Scientist: A tyrosine on a helix of our target, an FCD domain-containing protein from Enterobacterales, lies against the nanobody we start from.

The target sequence is: GYGWRSLPVAKTKAALEHIFSFRMVIEPMAILEPTFNAPQEKIDEIRRELEMLLDNGIERLSPKQLQLAGYRFHETVIAFSNNPFFEISLRNVNRMRMLMDYRIMDDRSRYYAEVKDHLRLLGLIESGQRIEASYMMKQHLAVALENKKMRRISAES

The starting nanobody is: QVQLVESGGGLVQAGGSLRLSCAASGSDFSIYHVGWYRQAPGKQRDFLAVILTDGDTYYADSVKGRFTISRDNAKNTAYLQMNSLKVEDTAVYYCAALSVFDKDELYWGQGTQVTVSS

Backbone model:
């Protein structure tokens, strides 16, 4: 492939903003789907993965493996909606993110923070606090998107 | 954007201690997770420790028990206390800040040299 080797940094940044905007719509709403059901077995499975990451995984896994672990968490949560169109939509977005040419930084600080947030969100789901979980997901994604908008406005003034 | 300046590096004998400081300016320090890293010549930058905005800390296996990360938000400063130093701890030490709002970017300091002599 001649035309897909990499995207310019500016195109990648804009695409990430569009991705966050889309995720802000679908991920919080998936938690509120009438068919939402988080089987305990699946909750236990993803919790074990998150706990392994905090224990020694973040120290030992590659940046690529850690990136994929993040995708698995969000795809697991959206799959709890039991609406395949939510799940397919996020998976397609994540496939597109994997095609973007951006360096996977060996940045262990970011992974610790992310996994802590994921554990808190999972705890809300497990305890049946779906409205709180949806709000936490929305706040997480909305704050990231709003920060990017604010930086753009500042740079243009 | 936050700006970071490391200090406290220097020459120390093996078995000794040093305390590094990471002074932040230009932004509200309390919204940043802060990490410490090091880089020896010819090697990749290694993660050492991180302190999150809620105060939780995590350490690389190589420094667990010897290094302690802390923060003082009132002084816009994070610290790395390094005890029982070894010759292999010789490196340039960097602090890095990660905003809870902009998780795509780490902000780096300029680094401070730590040299451990036998």
């Amino acid at each position: 492939g001649y035309g897909w080797r990499s995207l310019p940094v500016a195109k990648t940044k804009a695409a990430l903003e569009h991705i966050f905007s889309f995720r802000m719509v679908i991920e919080p709403m998936a938690i509120l789907e009438p068919t939402f059901n988080a089987p305990q077995e699946k909750i236990d499975e993803i919790r074990r993965e998150l706990e392994m990451l905090l224990d020694n995984g973040i120290e030992r896994l590659s940046p690529k493996q850690l990136q994929l672990a993040g995708y698995r968490f969000h795809e697991t949560v959206i799959a709890f909606s039991n609406n395949p169109f939510f799940e397919i939509s996020l998976r397609n977005v994540n496939r597109m993110r994997m095609l973007m040419d951006y360096r996977i930084m060996d940045d262990r600080s970011r992974y610790y923070a992310e996994v802590k947030d994921h554990l808190r969100l999972l705890g809300l789901i497990e305890s049946g606090q779906r409205i709180e979980a949806s709000y936490m997901m929305k706040q997480h994604l909305a704050v990231a998107l709003e920060n990017k908008k604010m930086r753009r406005i500042s740079a243009e003034s | 954007q936050v700006q970071l300046v490391e200090s406290g590096g220097g020459l120390v004998q093996a078995g000794g201690s040093l305390r590094l400081s990471c002074a932040a300016s230009g932004s509200d320090f309390s919204i940043y997770h802060v990490g410490w890293y090091r880089q020896a010549p010819g090697k990749q930058r290694d993660f050492l420790a991180v302190i999150l905005t809620d105060g939780d800390t995590y350490y690389a296996d190589s420094v667990k028990g010897r290094f302690t990360i802390s923060r003082d938000n009132a002084k816009n400063t994070a610290y790395l206390q390094m005890n029982s130093l070894k010759v292999e701890d010789t490196a340039v030490y960097y602090c890095a800040a990660l905003s809870v709002f902009d998780k795509d970017e780490l902000y780096w300091g300029q680094g401070t040299q730590v040299t451990v002599s036998s």

Numbering runs sequentially along each chain, with no antibody scheme. What surrounds that tyrosine?

Colleague: Every structure and binding outcome here is a computed prediction, not a measurement. The tyrosine is target Y112, met by binder F47, V50 and Y58. Nearby, binder Y37 hydrogen-bonds to target S109, binder L98 rests on target R110, and binder D54 and D56 form salt bridges with target K116.

Scientist: Is the V50F+Y59H mutant a stronger binder?

Colleague: No, it's predicted to be far weaker. In CDR2, V50 fits against target S109 and Y112, while Y59 only grazes Y112. The mutant has no reliable placement. Phenylalanine may crowd the helix, but neither substitution is tested alone.

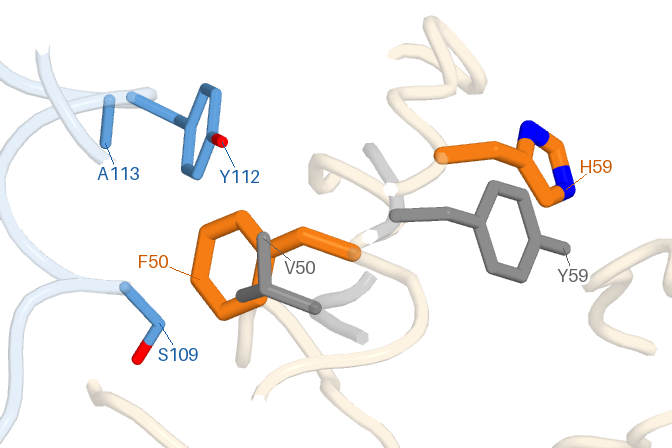
V50F+Y59H near target S109, Y112 and A113, with old side chains gray, new ones orange and target residues blue. In every panel, a dashed line is a polar contact in that particular model; only those that persist from model to model count as bonds in the text.

Scientist: Does Y58S gain or lose affinity?

Colleague: It loses a great deal of predicted affinity. The CDR2 tyrosine covers target L54 and Y112, and with serine no convincing complex emerges. That hydrophobic patch probably needs the ring.

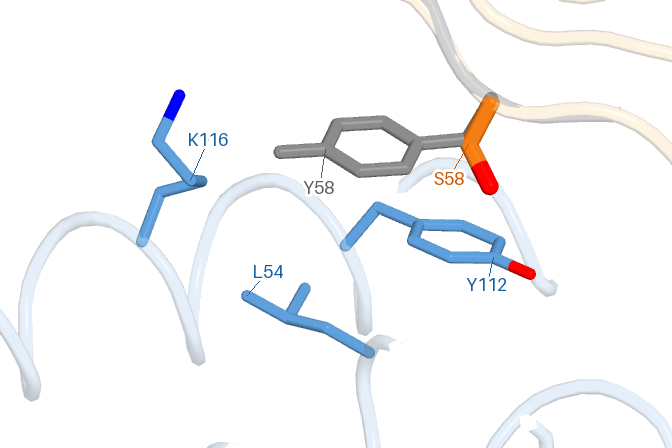
Y58S laid onto the earlier pose, beside target L54, Y112 and K116.

Scientist: Would V50M+L98Q mature affinity?

Colleague: No, it sharply erodes modelled affinity. V50 sits on target S109 and Y112, and CDR3's L98 on target R110. Where their replacements lie is uncertain, so the contacts cannot say which does the damage.

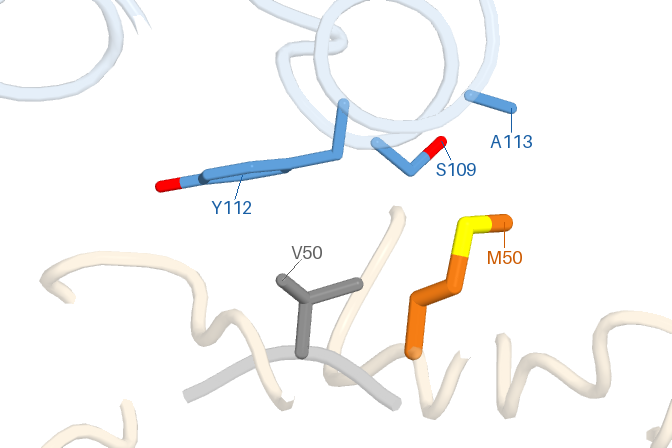
V50M near target S109, Y112 and A113.

Scientist: How does V100K+K103L stack up against the starting design?

Colleague: Far ahead in predicted binding, and it becomes the working design. Neither original CDR3 residue holds a steady contact, nor does the new K100, but L103 settles against target R110, A113 and E114. Binder D102 also gains a hydrogen bond to target N147, and binder D104 a salt bridge to target R110. Leucine plausibly seats the loop on the alanine and the hydrocarbon stems of its charged neighbours, though the two substitutions share the credit.

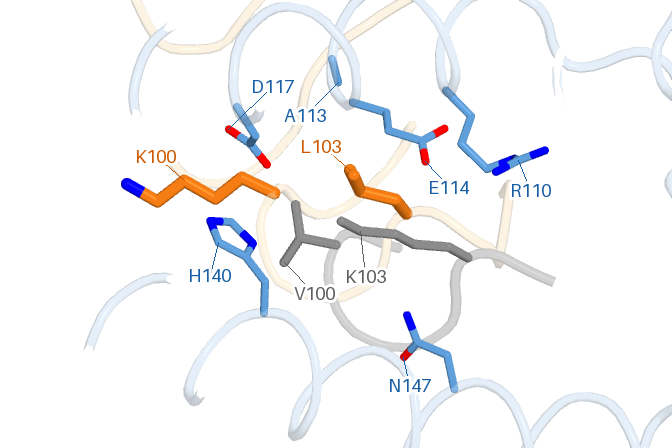
V100K+K103L with target R110, A113, E114 and N147.

Scientist: Is L52A+L103S better, worse or the same as the working design?

Colleague: Much worse, by prediction. CDR2's L52 covers target A113 and K116, and L103 also reaches A113. The mutant finds no dependable pose, perhaps because both smaller side chains leave that helix face uncovered.

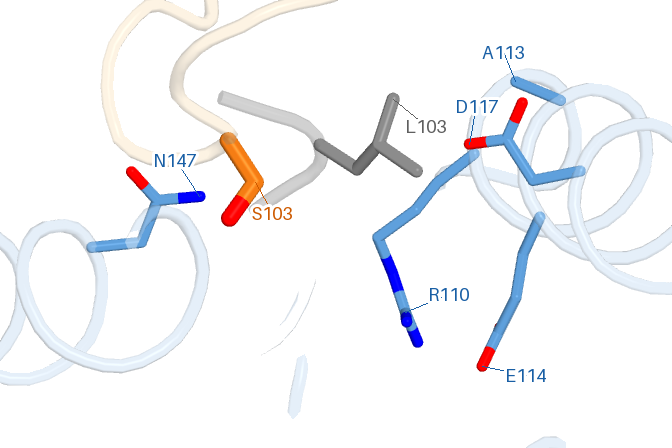
L103S laid onto the earlier pose, near target R110, A113 and E114.

Scientist: Does L103P+E105Y make a stronger binder?

Colleague: No, its computed binding is far weaker. Proline touches target V143 in place of leucine's patch at R110, A113 and E114. Y105 leans on target R151, which the glutamate only brushed, while binder Y37 loses its hydrogen bond to the target R108 backbone. The new contacts apparently cannot replace the old.

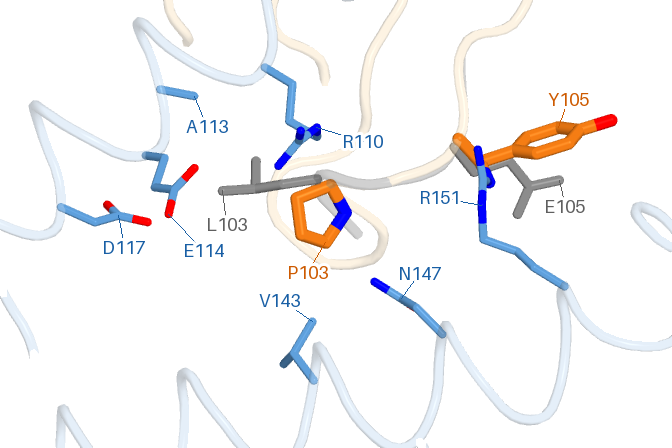
L103P+E105Y with target R110, A113, E114, V143 and R151.

Scientist: Does L103Q lose or gain affinity against the working design?

Colleague: It's predicted to lose heavily. Glutamine keeps no lasting contact, and binder D102 lets go of target N147. Since glutamine is close to leucine in size, its polarity is a likely cause.

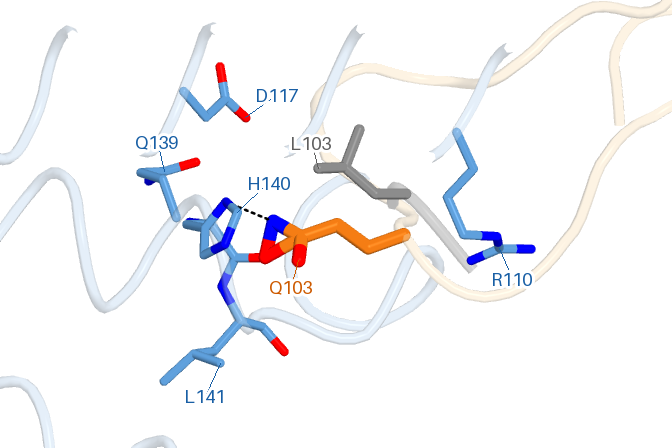
L103Q near target R110, D117 and H140, with the old binder laid onto the new pose.

Scientist: Would L103W+D104H count as affinity maturation?

Colleague: No, expected affinity falls steeply. Tryptophan keeps leucine's partners and also reaches target V143 and N147. But H104 rests on target M150, giving up the aspartate's salt bridges to target R110 and K148, and binder Y37 loses hydrogen bonds to the target backbone. Added bulk, lost charge or both could be responsible.

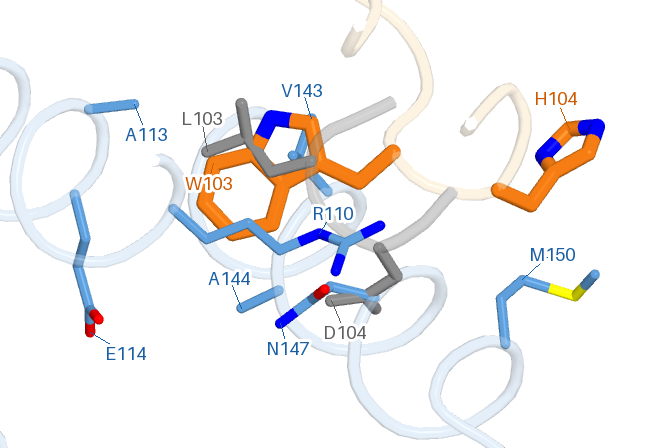
L103W+D104H near target R110, V143, N147 and M150, with the old binder laid onto the new pose.

Scientist: Where does L103R stand against the working design?

Colleague: Far behind in modelled binding. The arginine forms a salt bridge with target D117 and touches V143, but leaves leucine's patch. Binder L52 slips off target A113, and binder D104 comes close to the like-charged target E146. The new ion pair seems to come at the expense of the surrounding fit.

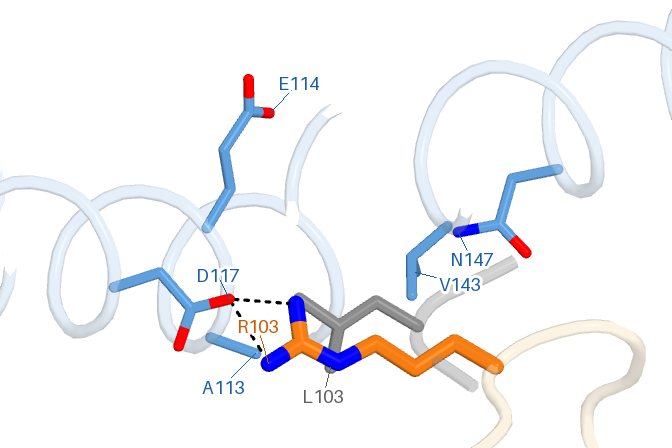
L103R near target D117, V143 and N147, with the old binder laid onto the new pose.

Scientist: Is L98Q+L106R better, worse or the same for binding?

Colleague: Far worse, as computed. Q98 still lies on target R110, and binder R106 adds a salt bridge to target D107, which leucine simply touched. In the framework, however, Y37 loses hydrogen bonds to the backbone of target R108 and S109, and D61 parts from target E59. These CDR3 substitutions may shift how the framework sits.

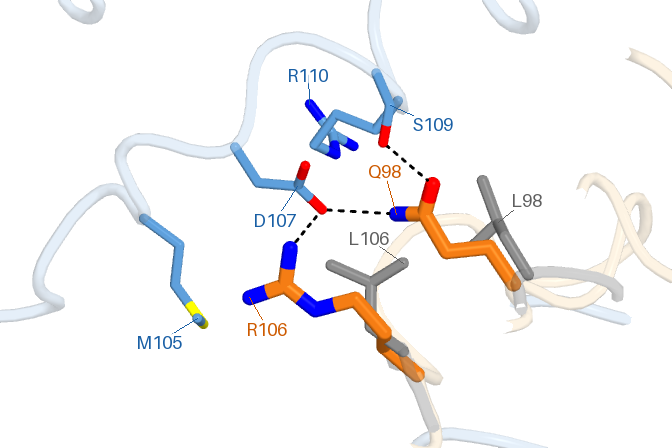
L98Q+L106R with target D107, S109 and R110.

Scientist: Is L98N+L106Y a stronger binder?

Colleague: No, it's predicted to be weaker. Y106 keeps the contact with target D107 and adds a hydrogen bond to S109, but N98 only skims target R110, where leucine sat snugly. Binder D102 also loses its hydrogen bond to target N147.

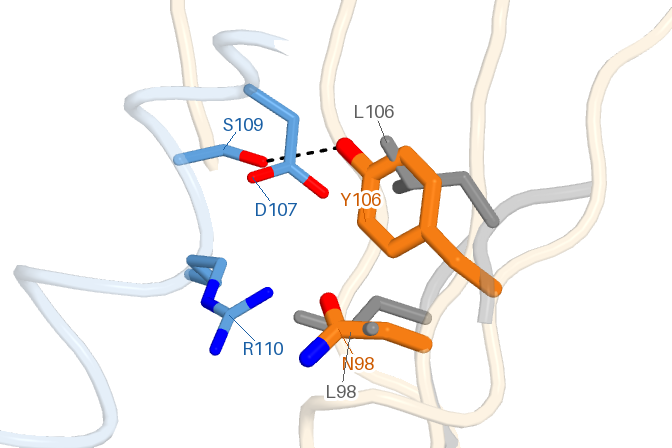
L98N+L106Y with target D107, S109 and R110.

Scientist: Does L106Y alone gain or lose affinity?

Colleague: It gains predicted affinity and joins V100K+K103L in the working design. Where leucine met only target D107, tyrosine spreads over D107, S109 and R110 and hydrogen-bonds to the backbone of D107 and R110. A ring tipped with a hydroxyl seems suited to this polar junction of loop and helix. Binder F47 gains a backbone hydrogen bond to target D106, although binder Y37 loses its bond to target R108. This also points to L98N as the liability in the previous mutant.

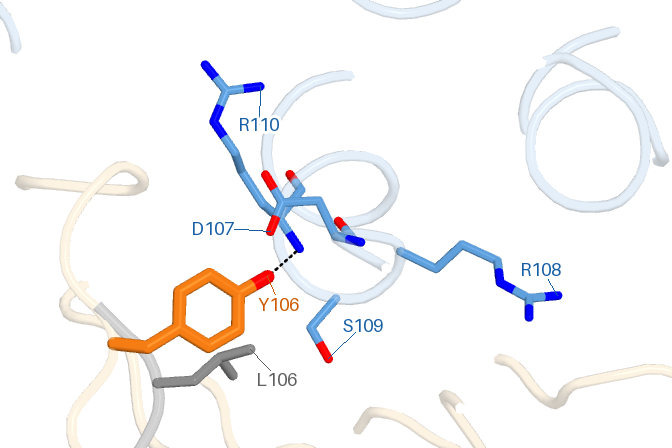
L106Y with target D107, R108, S109 and R110.

Scientist: Would V50L+L52D be affinity-maturing?

Colleague: No, it severely erodes computed affinity. V50 and L52 line the target helix from S109 to K116, and the mutant has no trustworthy pose. Aspartate might look like a partner for target K116, but it removes hydrophobic cover from A113, and leucine may be too large at binder position 50. Either could explain the loss.

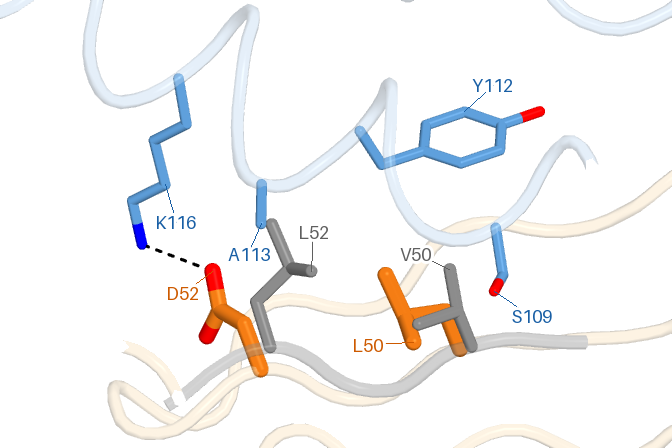
V50L+L52D with target S109, Y112, A113 and K116.

Scientist: How does D104R compare with the working design?

Colleague: It falls behind in predicted binding. The CDR3 aspartate forms salt bridges with target R103, R110 and K148. Arginine instead touches target A144 and brings a positive charge near K148, probably turning attraction into repulsion.

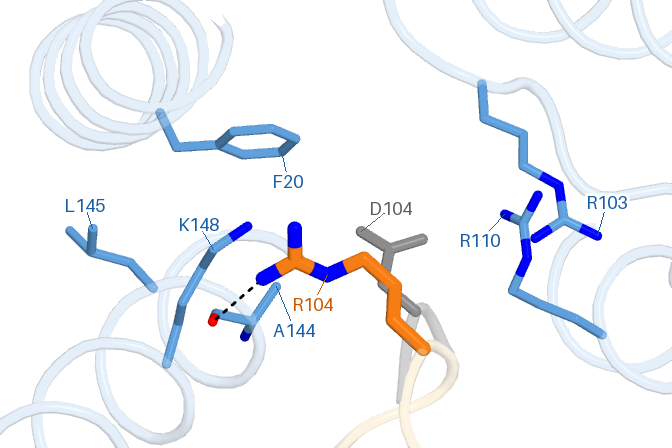
D104R with target R103, R110, A144 and K148.

Scientist: Is L103P on its own better, worse or the same?

Colleague: Much worse in the predictions. Leucine here rests on target A113 and E114, whereas proline moves to R110 and H140. Binder Y106 also loses its hydrogen bond to the target D107 backbone. Proline's short, constrained ring may reshape the loop as well as vacating the patch.

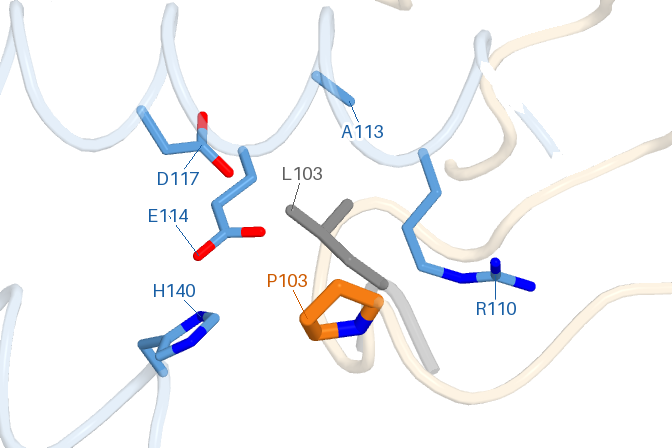
L103P with target R110, A113, E114 and H140.

Scientist: Does Y58K+D102G bind more strongly?

Colleague: No, it's expected to bind far more weakly, and its pose is unresolved. It gives up both the ring over target L54 and Y112 and the aspartate against target A144 and N147. Glycine could also loosen CDR3, but the effects cannot be separated.

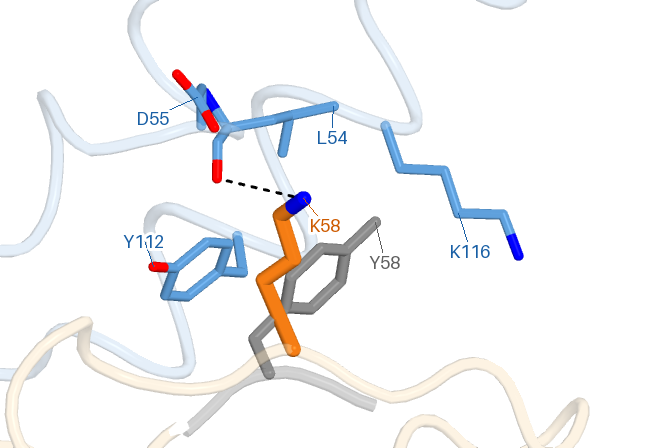
Y58K with target L54, D55, Y112 and K116.

Scientist: Is affinity gained or lost with L98N+E105R?

Colleague: Lost, by a wide predicted margin. N98 hardly reaches target S109 and R110, which leucine covered. R105 forfeits the glutamate's salt bridge to target R151 and scarcely meets that residue. Poorer packing and reversed charge plausibly both contribute.

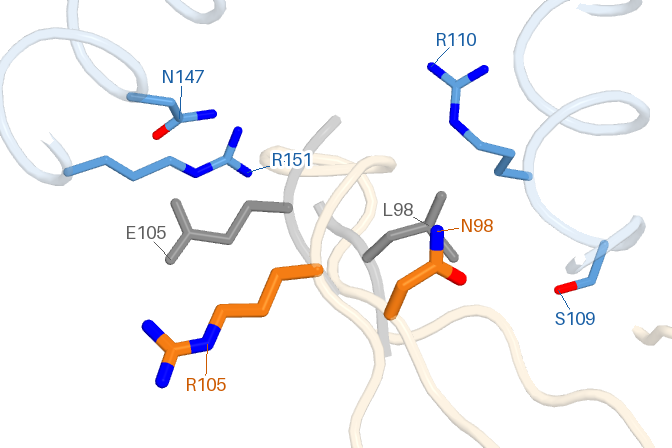
L98N+E105R with target S109, R110 and R151.

Scientist: Would Y58F+D102T mature affinity?

Colleague: No, it erodes modelled affinity. F58 keeps target L54 and Y112 and adds K116. T102 touches target V143 and N147 but lacks the aspartate's hydrogen bond, and binder F101 and E105 lose packing. That suggests trouble in CDR3, though the missing tyrosine hydroxyl could matter too.

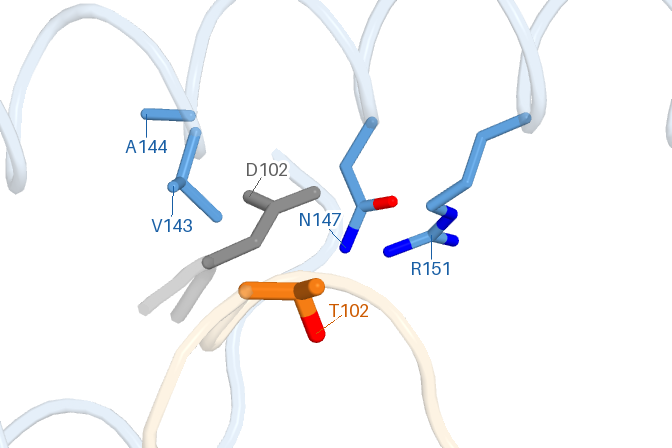
D102T with target V143, A144, N147 and R151.

Scientist: Which design comes out best overall?

Colleague: The one carrying V100K+K103L+L106Y. It's predicted to bind far better than the start, with moderate confidence in its interface.

Its sequence is: QVQLVESGGGLVQAGGSLRLSCAASGSDFSIYHVGWYRQAPGKQRDFLAVILTDGDTYYADSVKGRFTISRDNAKNTAYLQMNSLKVEDTAVYYCAALSKFDLDEYYWGQGTQVTVSS

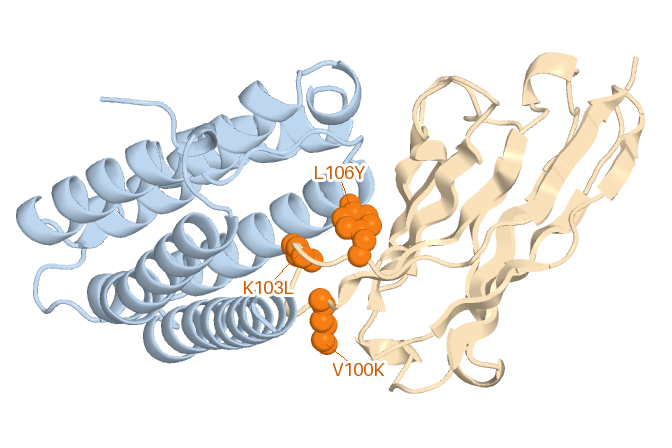
The whole final complex, with the target pale blue, the binder pale orange and the side chains of V100K+K103L+L106Y as orange spheres.

Scientist: So what does this target want from a binder?

Colleague: The predictions favor close hydrophobic cover along the target helix from S109 to K116. On the binder, that means valine at 50, leucines at 52, 98 and 103, and aromatic rings at 47 and 58 around target Y112. Tyrosines at binder positions 37 and 106 supply hydrogen bonds where that helix begins.

Around this core they favor acidic binder side chains: D54 and D56 for target K116, D104 for target R103, R110 and K148, E105 for target R151, and D102 for a hydrogen bond to target N147.

The clearest things to avoid are serine at binder position 58, arginine at 104, and glutamine, arginine or proline at 103. Larger residues at 50, small or acidic ones at 52 and polar ones at 98 also fare poorly, though they appear only in paired substitutions. A new salt bridge is no guarantee of better predicted binding when the surrounding packing and hydrogen bonds give way.